Student: The target is thiamine-binding protein from Oligoflexus: MIVQFSVNPMDSEHISEDINRITAYLDKIGLDYEVGPIGTSIQGDWDTIMPVIQRCHQMIVRDHARVLTTITIDDHKYKEHSLETAMSSVAEPVSISL

The starting nanobody, numbered sequentially along its chain, is: QVQLQESGGGLVQAGGSLRLSCAVSGITASGLPMYWYRQAPGKQRELVAIIFADGSTRYADSAKGRFTISRDNTKNTVYLQMDNLKPEDTAVYYCNARRRRGSYWGQGTQVTVSS

Modelled complex:
């Protein structure tokens, strides 16, 4: 399963600090990820990825009045996507109410 | 180059305990998430436990309170302590690591729990 997500504070222009907090967390837990133009991509299963994205959102919303998180899930049963190939198979992000 | 080798499986009576080991070579197990999966005959492979690089853990509902994942960084080895075993825990248990290029799997170790 490949998941692309973005965590976007809606009350600030200092998004580079927030991106760095997310990547520092991903580095700390040892997950491989790819930062792209429309979000960050991770490979794993549901029980691994979804709590990680929740933690990323919670870290950012703590310091902001409003945060928009988008999650795009590419779940290809019986086939593993590499992070390198996921960027070439673009599905448009779908807004998900959290 | 990367090799995962499970051991410690066997036959155990219900209510008993086993400790599974996953010897890791070719990568440093402390630097990435390490996983235990299991597969019973005729069933899909299911996640049992995760240990993250920072030492935090997650468990499947069926494993919570009975199973403990741990890591010995000096031996580059991951463990699964299984307590209060039940017949439904009977499966082949697999160690797993994930990297950008794909997943690494061990050959599995059989756990059989008799009533």
């Amino acid at each position: 399963m490949i998941v692309q997500f973005s965590v976007n504070p809606m009350d600030s222009e200092h998004i580079s600090e927030d991106i760095n907090r997310i990547t520092a967390y991903l580095d700390k837990i040892g997950l491989d990820y790819e930062v792209g133009p429309i979000g960050t991509s991770i490979q794993g299963d549901w029980d691994t990825i979804m709590p990680v994205i929740q933690r990323c959102h919670q870290m950012i919303v703590r310091d902001h009045a409003r945060v928009l998180t988008t999650i795009t899930i590419d779940d290809h049963k019986y086939k593993e996507h590499s992070l390198e190939t996921a960027m070439s198979s673009v599905a448009e992000p779908v807004s998900i109410s959290l | 180059q990367v090799q995962l080798q499970e051991s410690g499986g066997g036959l155990v009576q219900a209510g008993g305990s086993l400790r599974l080991s996953c010897a890791v070579s070719g990568i440093t197990a402390s630097g990435l998430p390490m996983y235990w999966y299991r597969q019973a005959p005729g069933k899909q492979r299911e996640l049992v436990a995760i240990i993250f690089a920072d030492g935090s853990t997650r468990y499947a509902d069926s494993a919570k309170g009975r199973f403990t994942i741990s890591r010995d960084n000096t031996k580059n080895t991951v463990y699964l302590q299984m307590d209060n075993l039940k017949p439904e825990d009977t499966a082949v248990y697999y160690c797993n690591a994930r990297r950008r290029r794909g997943s690494y799997w061990g050959q599995g170790t059989q756990v059989t729990v008799s009533s």

Tutor: All structures and binding effects here are computed rather than measured.

Student: What happens in the mutant with D54N and R100K?

Tutor: The calculation strongly disfavors it, finding no reliable binding mode. D54 in CDR2 originally lies against the target's K28, while R100 in CDR3 hydrogen-bonds through its backbone to target D32 and forms a salt bridge with target E34. Asparagine removes a charge beside a lysine, and lysine offers fewer hydrogen bonds than arginine. Either might matter.

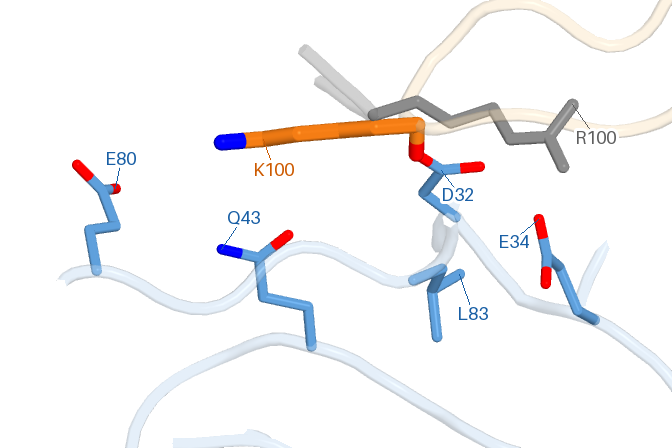
R100K near target D32 and E34, with the old side chain gray, the new one orange and target residues blue. Throughout, dashed lines are the polar contacts of just the one model drawn; the text counts only contacts that most of the models share.

Student: And R99L with R100Y?

Tutor: This is predicted to be very damaging, with no dependable pose. The two CDR3 arginines pair with the target's D32 and E34, and removing both charges at once may cost this acidic patch too much.

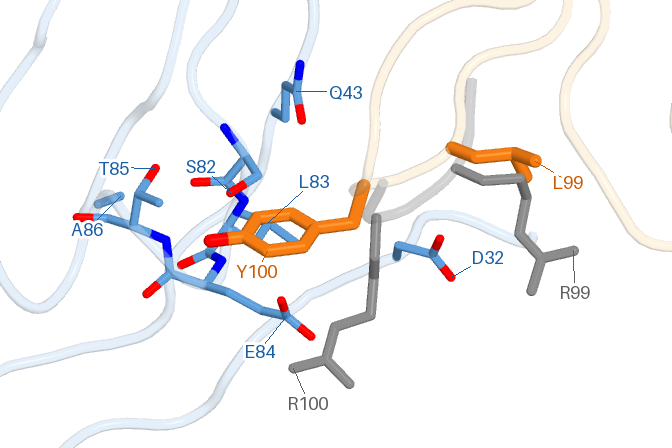
R99L and R100Y overlaid on the earlier pose, near target D32, Q43 and L83.

Student: How about F52V and G102S?

Tutor: The modelled interface deteriorates sharply and loses any defined arrangement. F52 in CDR2 rests on the target's helical I29 and T48, which valine may be too short to cover. G102 in CDR3 has no stable contact, though replacing it could affect the loop's shape.

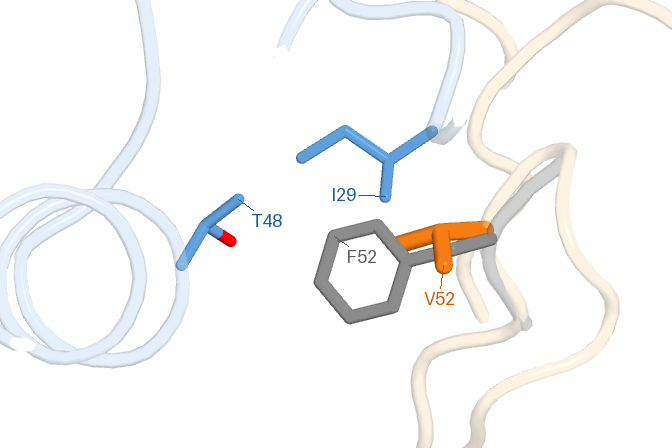
F52V overlaid on the earlier pose, near target I29 and T48.

Student: What about G31L and Y35E in CDR1?

Tutor: They are expected to hurt badly, and no clear pose emerges. The binder's G31 only grazes target G30, but Y35 leans on target T48. Glutamate would replace that aromatic surface with a negative charge facing an acidic region, a plausible cause.

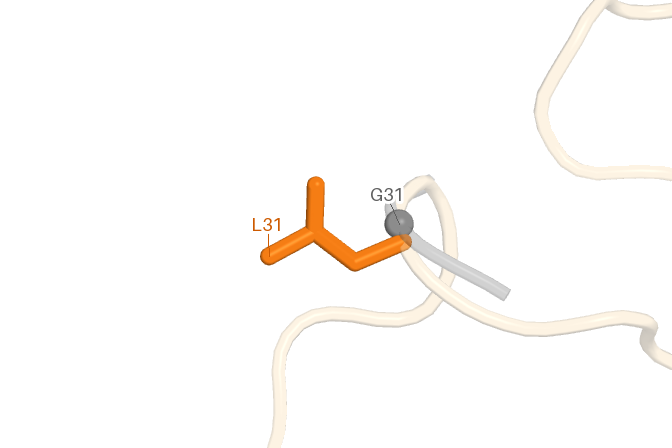
G31L overlaid on the earlier pose, with no target residue close enough to draw.

Student: What does R58I with G102L do?

Tutor: The calculation favors it, so it becomes the best design so far. I58 in CDR2 sits against target P51 as the arginine did, and a nonpolar side chain may suit the proline ring better. L102 still makes no lasting contact. The pose moves and R100 loses its salt bridge to target E34, so neither edit can take sole credit.

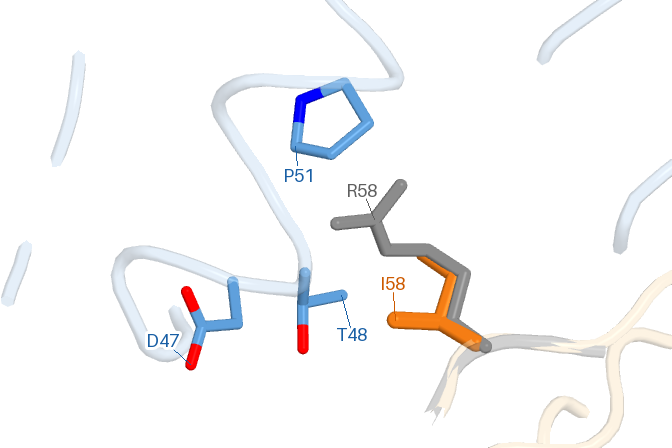
R58I near target D47, T48 and P51, with the old binder overlaid on the new pose.

Student: Building on that, what about F52G and S103Q?

Tutor: The prediction is severe damage, without a credible pose. F52 now contacts the target's I29 and V52, and glycine leaves no side chain to cover them. S103 in CDR3 only brushes target A91 and E92, making the lost ring the likelier cause.

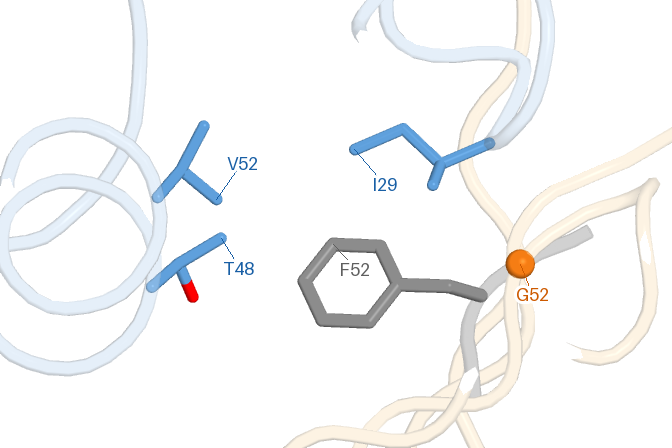
F52G near target I29, T48 and V52.

Student: And A53L with R100Y?

Tutor: The modelled interface improves greatly, and both edits carry forward. L53 in CDR2 keeps alanine's backbone hydrogen bond and packing with target I29, and also reaches target G30, plausibly burying more surface. Y100 keeps the backbone bond to target D32, which needs no arginine. The pose shifts, separating P33 from target L31 and D54 from target I29. R100Y fared poorly alongside R99L, so its company or its background evidently matters.

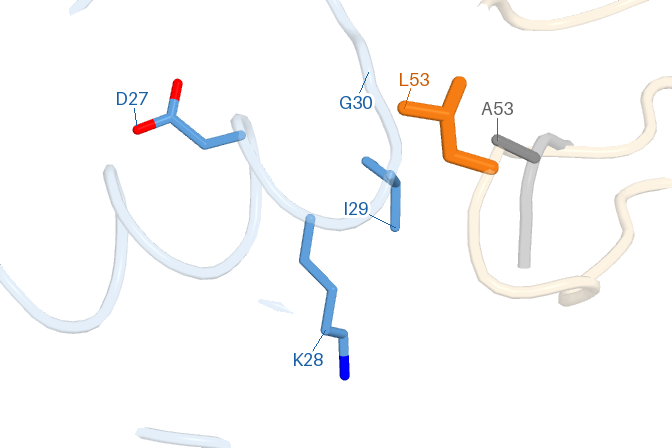
A53L near target D27, K28, I29 and G30.

Student: What do G31D and R101G do?

Tutor: They are predicted to be tolerated, with no real gain, so neither is kept. Binder position 31 has no steady contact either way. G101 in CDR3 retains the backbone bond to target D32 but gives up arginine's salt bridge to target E34. The link between R98 and target D45 also disappears.

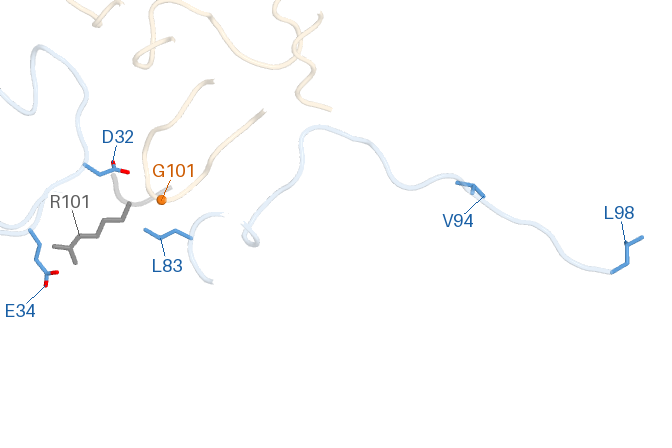
R101G near target D32, E34 and V94.

Student: How does Y100I with R101H fare?

Tutor: It is heavily disfavored by the calculation. I100 keeps the backbone bond to target D32 and packs against it, but H101 loses its bonds to target D32 and E34, merely skimming target V94. As the pose shifts, T57 also loses its backbone bond to target R55. Those lost backbone bonds may explain the decline.

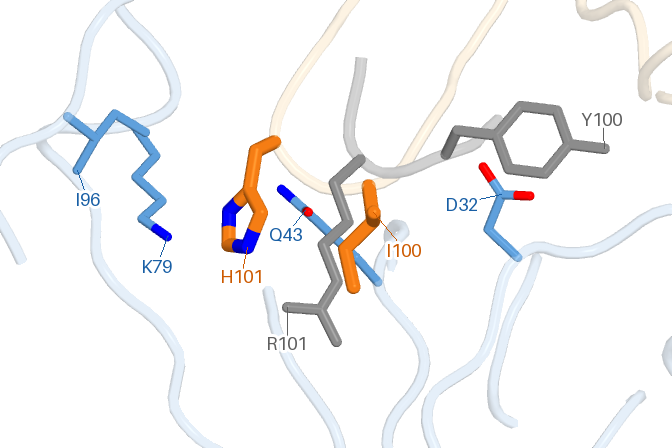
Y100I and R101H near target D32, Q43, K79 and I96, with the old binder overlaid on the new pose.

Student: And R98Y with S103D?

Tutor: That pair is expected to hurt. R98 in CDR3 forms a salt bridge with target D45, whereas tyrosine only grazes target D32 in a shifted pose. D103 loses serine's light contacts with target A91, E92 and V94. The missing charge pair seems the larger loss.

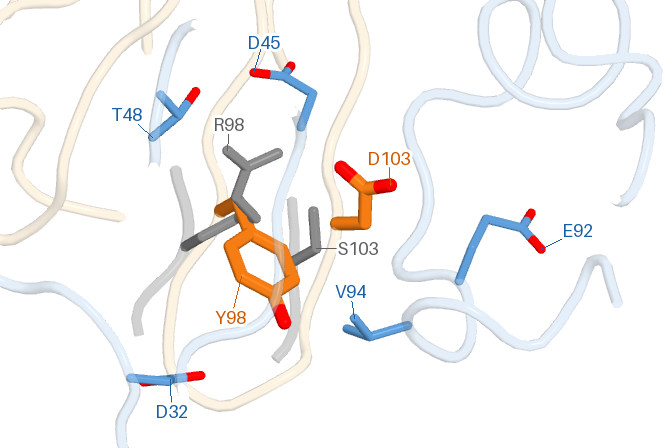
R98Y and S103D near target D32, D45, T48, E92 and V94.

Student: What about Y35R and R101L?

Tutor: The modelled interface deteriorates drastically, leaving no trustworthy pose. Y35 lightly touches target L31 and T48, where a buried arginine might fit poorly. Leucine cannot reproduce R101's salt bridge to target E34, but glycine managed without it, so I suspect Y35R more.

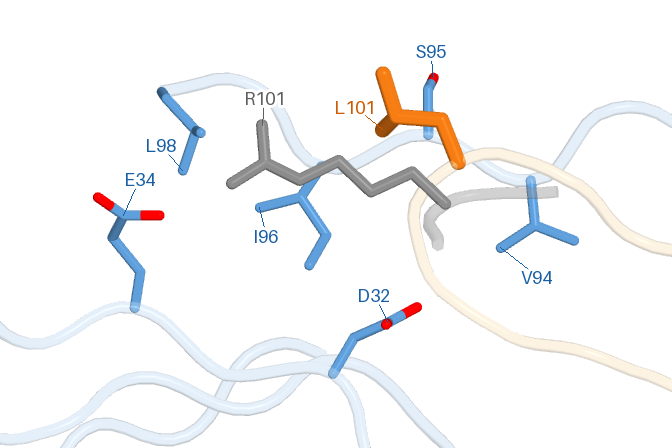
R101L overlaid on the earlier pose, near target D32, E34 and V94.

Student: How about L32F with R101G?

Tutor: This mutant is predicted to be advantageous and becomes the best design so far. G101 again keeps the backbone bond to target D32 without the E34 salt bridge, and this time R98 stays paired with target D45. Neither leucine nor phenylalanine at binder position 32, in CDR1, steadily touches the target, so the contacts don't explain the gain.

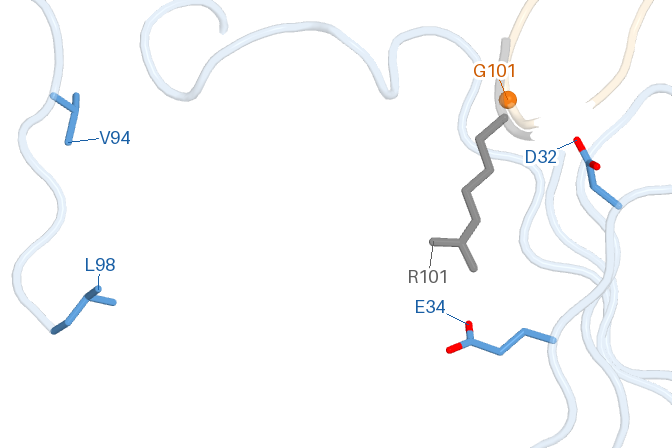
R101G near target D32, E34, V94 and L98.

Student: From there, what do F52R and D54A do?

Tutor: They are expected to hurt a great deal, and no convincing pose remains. F52 now lies on the target's I29 and L31, a greasy surface ill suited to arginine. Alanine also removes the salt bridge D54 now makes with target K28.

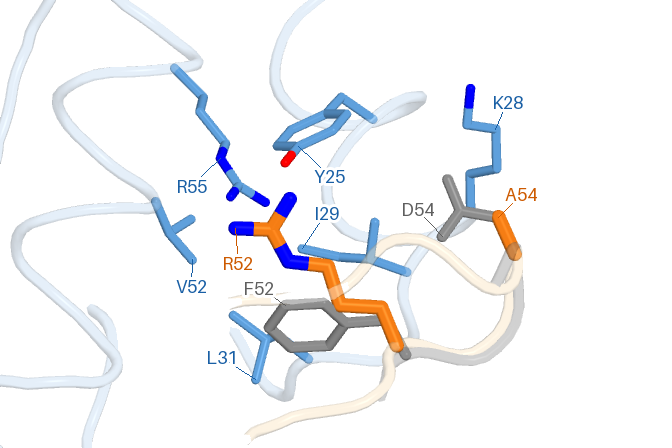
F52R and D54A overlaid on the earlier pose, near target K28, I29 and L31.

Student: And F52E with S56W?

Tutor: The calculation strongly disfavors this mutant and settles on no pose. Glutamate would put a charge against the same nonpolar patch. S56 in CDR2 just brushes target I29 and R55, where tryptophan might be too bulky.

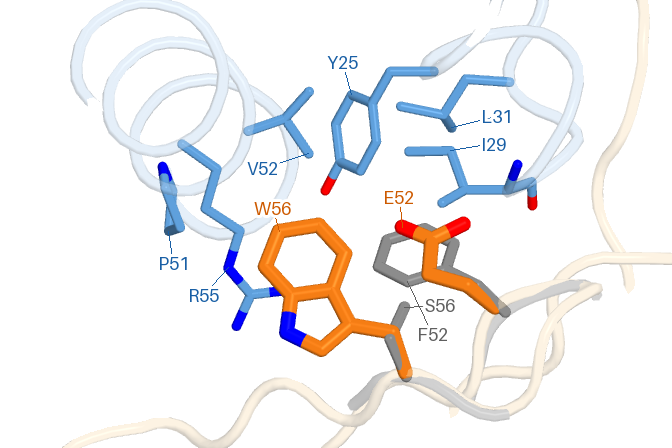
F52E and S56W overlaid on the earlier pose, near target I29, L31 and R55.

Student: What about F52N and I58V?

Tutor: Heavy damage is predicted, with no well-defined complex. Asparagine is smaller and more polar than the ring covering target I29 and L31, and valine trims the side chain resting on target P51. Both probably reduce nonpolar packing.

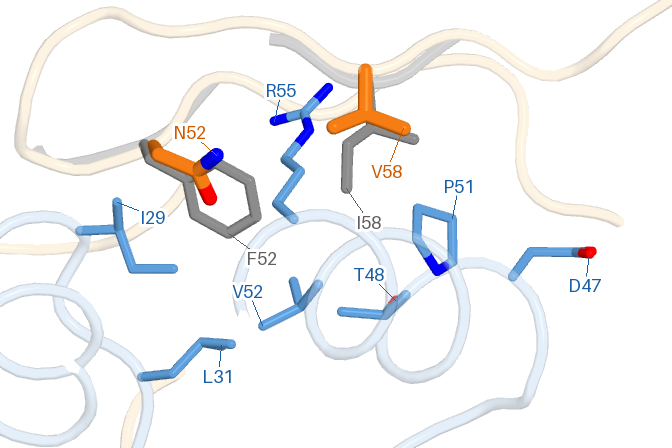
F52N and I58V overlaid on the earlier pose, near target I29, L31 and P51.

Student: How do P33Y and R98L fare?

Tutor: The modelled interface deteriorates severely and has no reliable geometry. P33 in CDR1 fits against target G30, where tyrosine could crowd the backbone. Leucine cannot keep R98's salt bridge to target D45, a link also lost in the disfavored R98Y mutant.

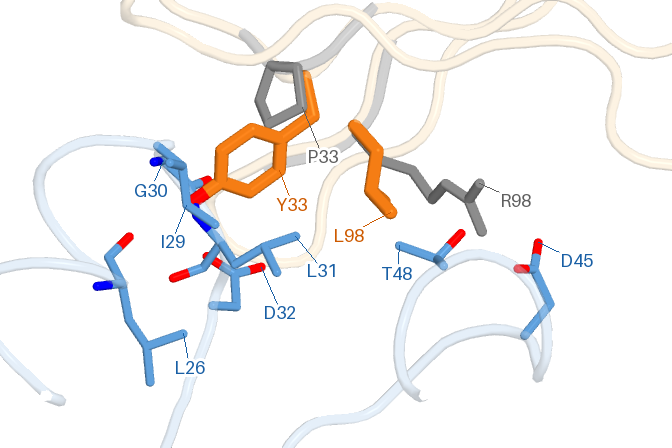
P33Y and R98L overlaid on the earlier pose, near target G30, L31 and D45.

Student: And I50L with G101L?

Tutor: The calculation is about neutral, so the best design so far stands. L50 in CDR2 contacts target T48 as isoleucine did, and L101 keeps the backbone bond to target D32 while packing against it. Y37, F52 and I58 gain contacts with target D45, V52 and T48, respectively, without a net predicted benefit.

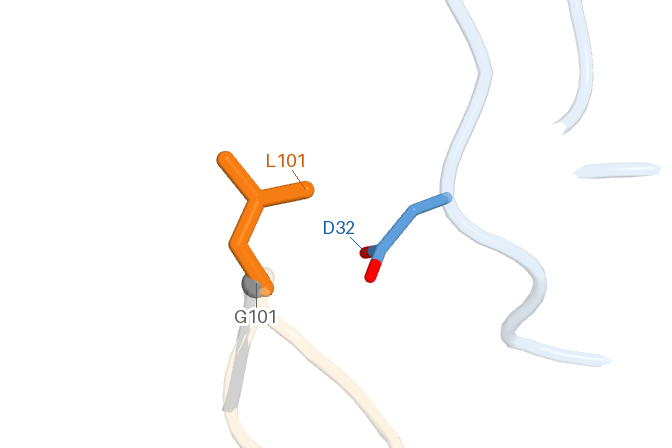
G101L near target D32, with the old binder overlaid on the new pose.

Student: What does F52L with G101I do?

Tutor: It is predicted to be very damaging. L52 still touches target I29 and L31, and I101 keeps the backbone bond to target D32, though the pose shifts and Y37 gains packing on target D45. The contacts don't explain the drop. Leucine may fill the site less well than a ring, or branched isoleucine may strain CDR3.

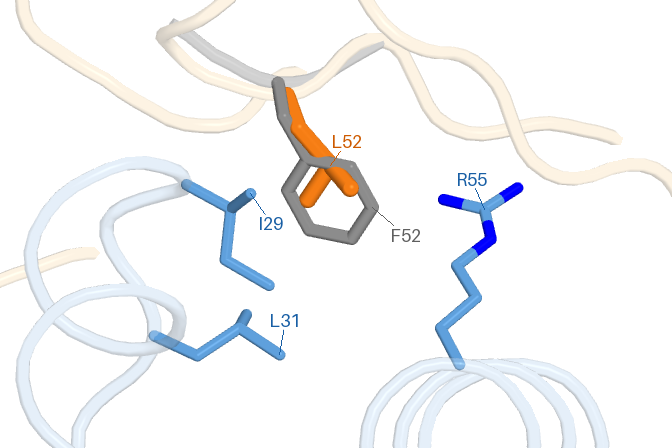
F52L near target I29, L31 and R55, with the old binder overlaid on the new pose.

Student: Which design is best overall?

Tutor: The one carrying L32F, A53L, R58I, R100Y, R101G and G102L. The calculation greatly favors it over the start and models its interface with confidence.

Its sequence is: QVQLQESGGGLVQAGGSLRLSCAVSGITASGFPMYWYRQAPGKQRELVAIIFLDGSTIYADSAKGRFTISRDNTKNTVYLQMDNLKPEDTAVYYCNARRYGLSYWGQGTQVTVSS

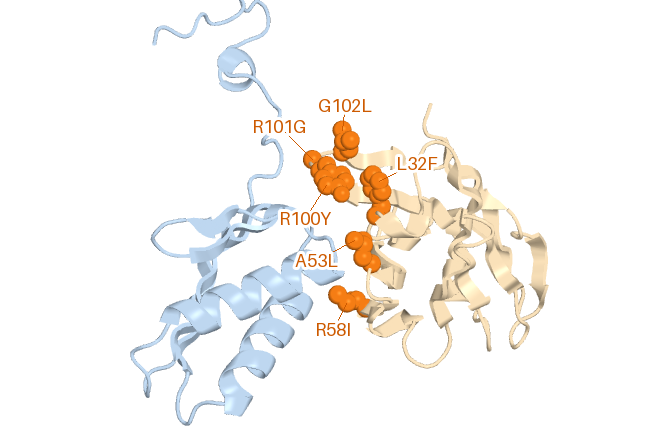
The final complex, with the target pale blue, the binder pale orange and side chains that differ from the start as orange spheres.

Student: So what does this target want from a binder?

Tutor: The predictions favor nonpolar cover for its helical face: F52 on target I29 and L31, L53 on I29 and G30, I58 on P51, and Y35 with isoleucine or leucine at binder position 50 on T48. Compact P33 sits on target G30, while framework Y37 and L47 meet target D45 and D47.

Around that, they favor D54 pairing with target K28 and R98 with target D45. Hydrogen bonds involving backbone atoms link L53 to target I29, T57 to R55, R99 to G30, and Y100 and G101 to D32. Binder positions 100 and 101 need no positive charge in the final design, and the salt bridge to target E34 appears dispensable.

The predictions argue against replacing F52, putting a charge at binder position 35, or removing the charges of D54 and R98. Every mutant contained a pair of edits, so these preferences for individual positions remain inferences.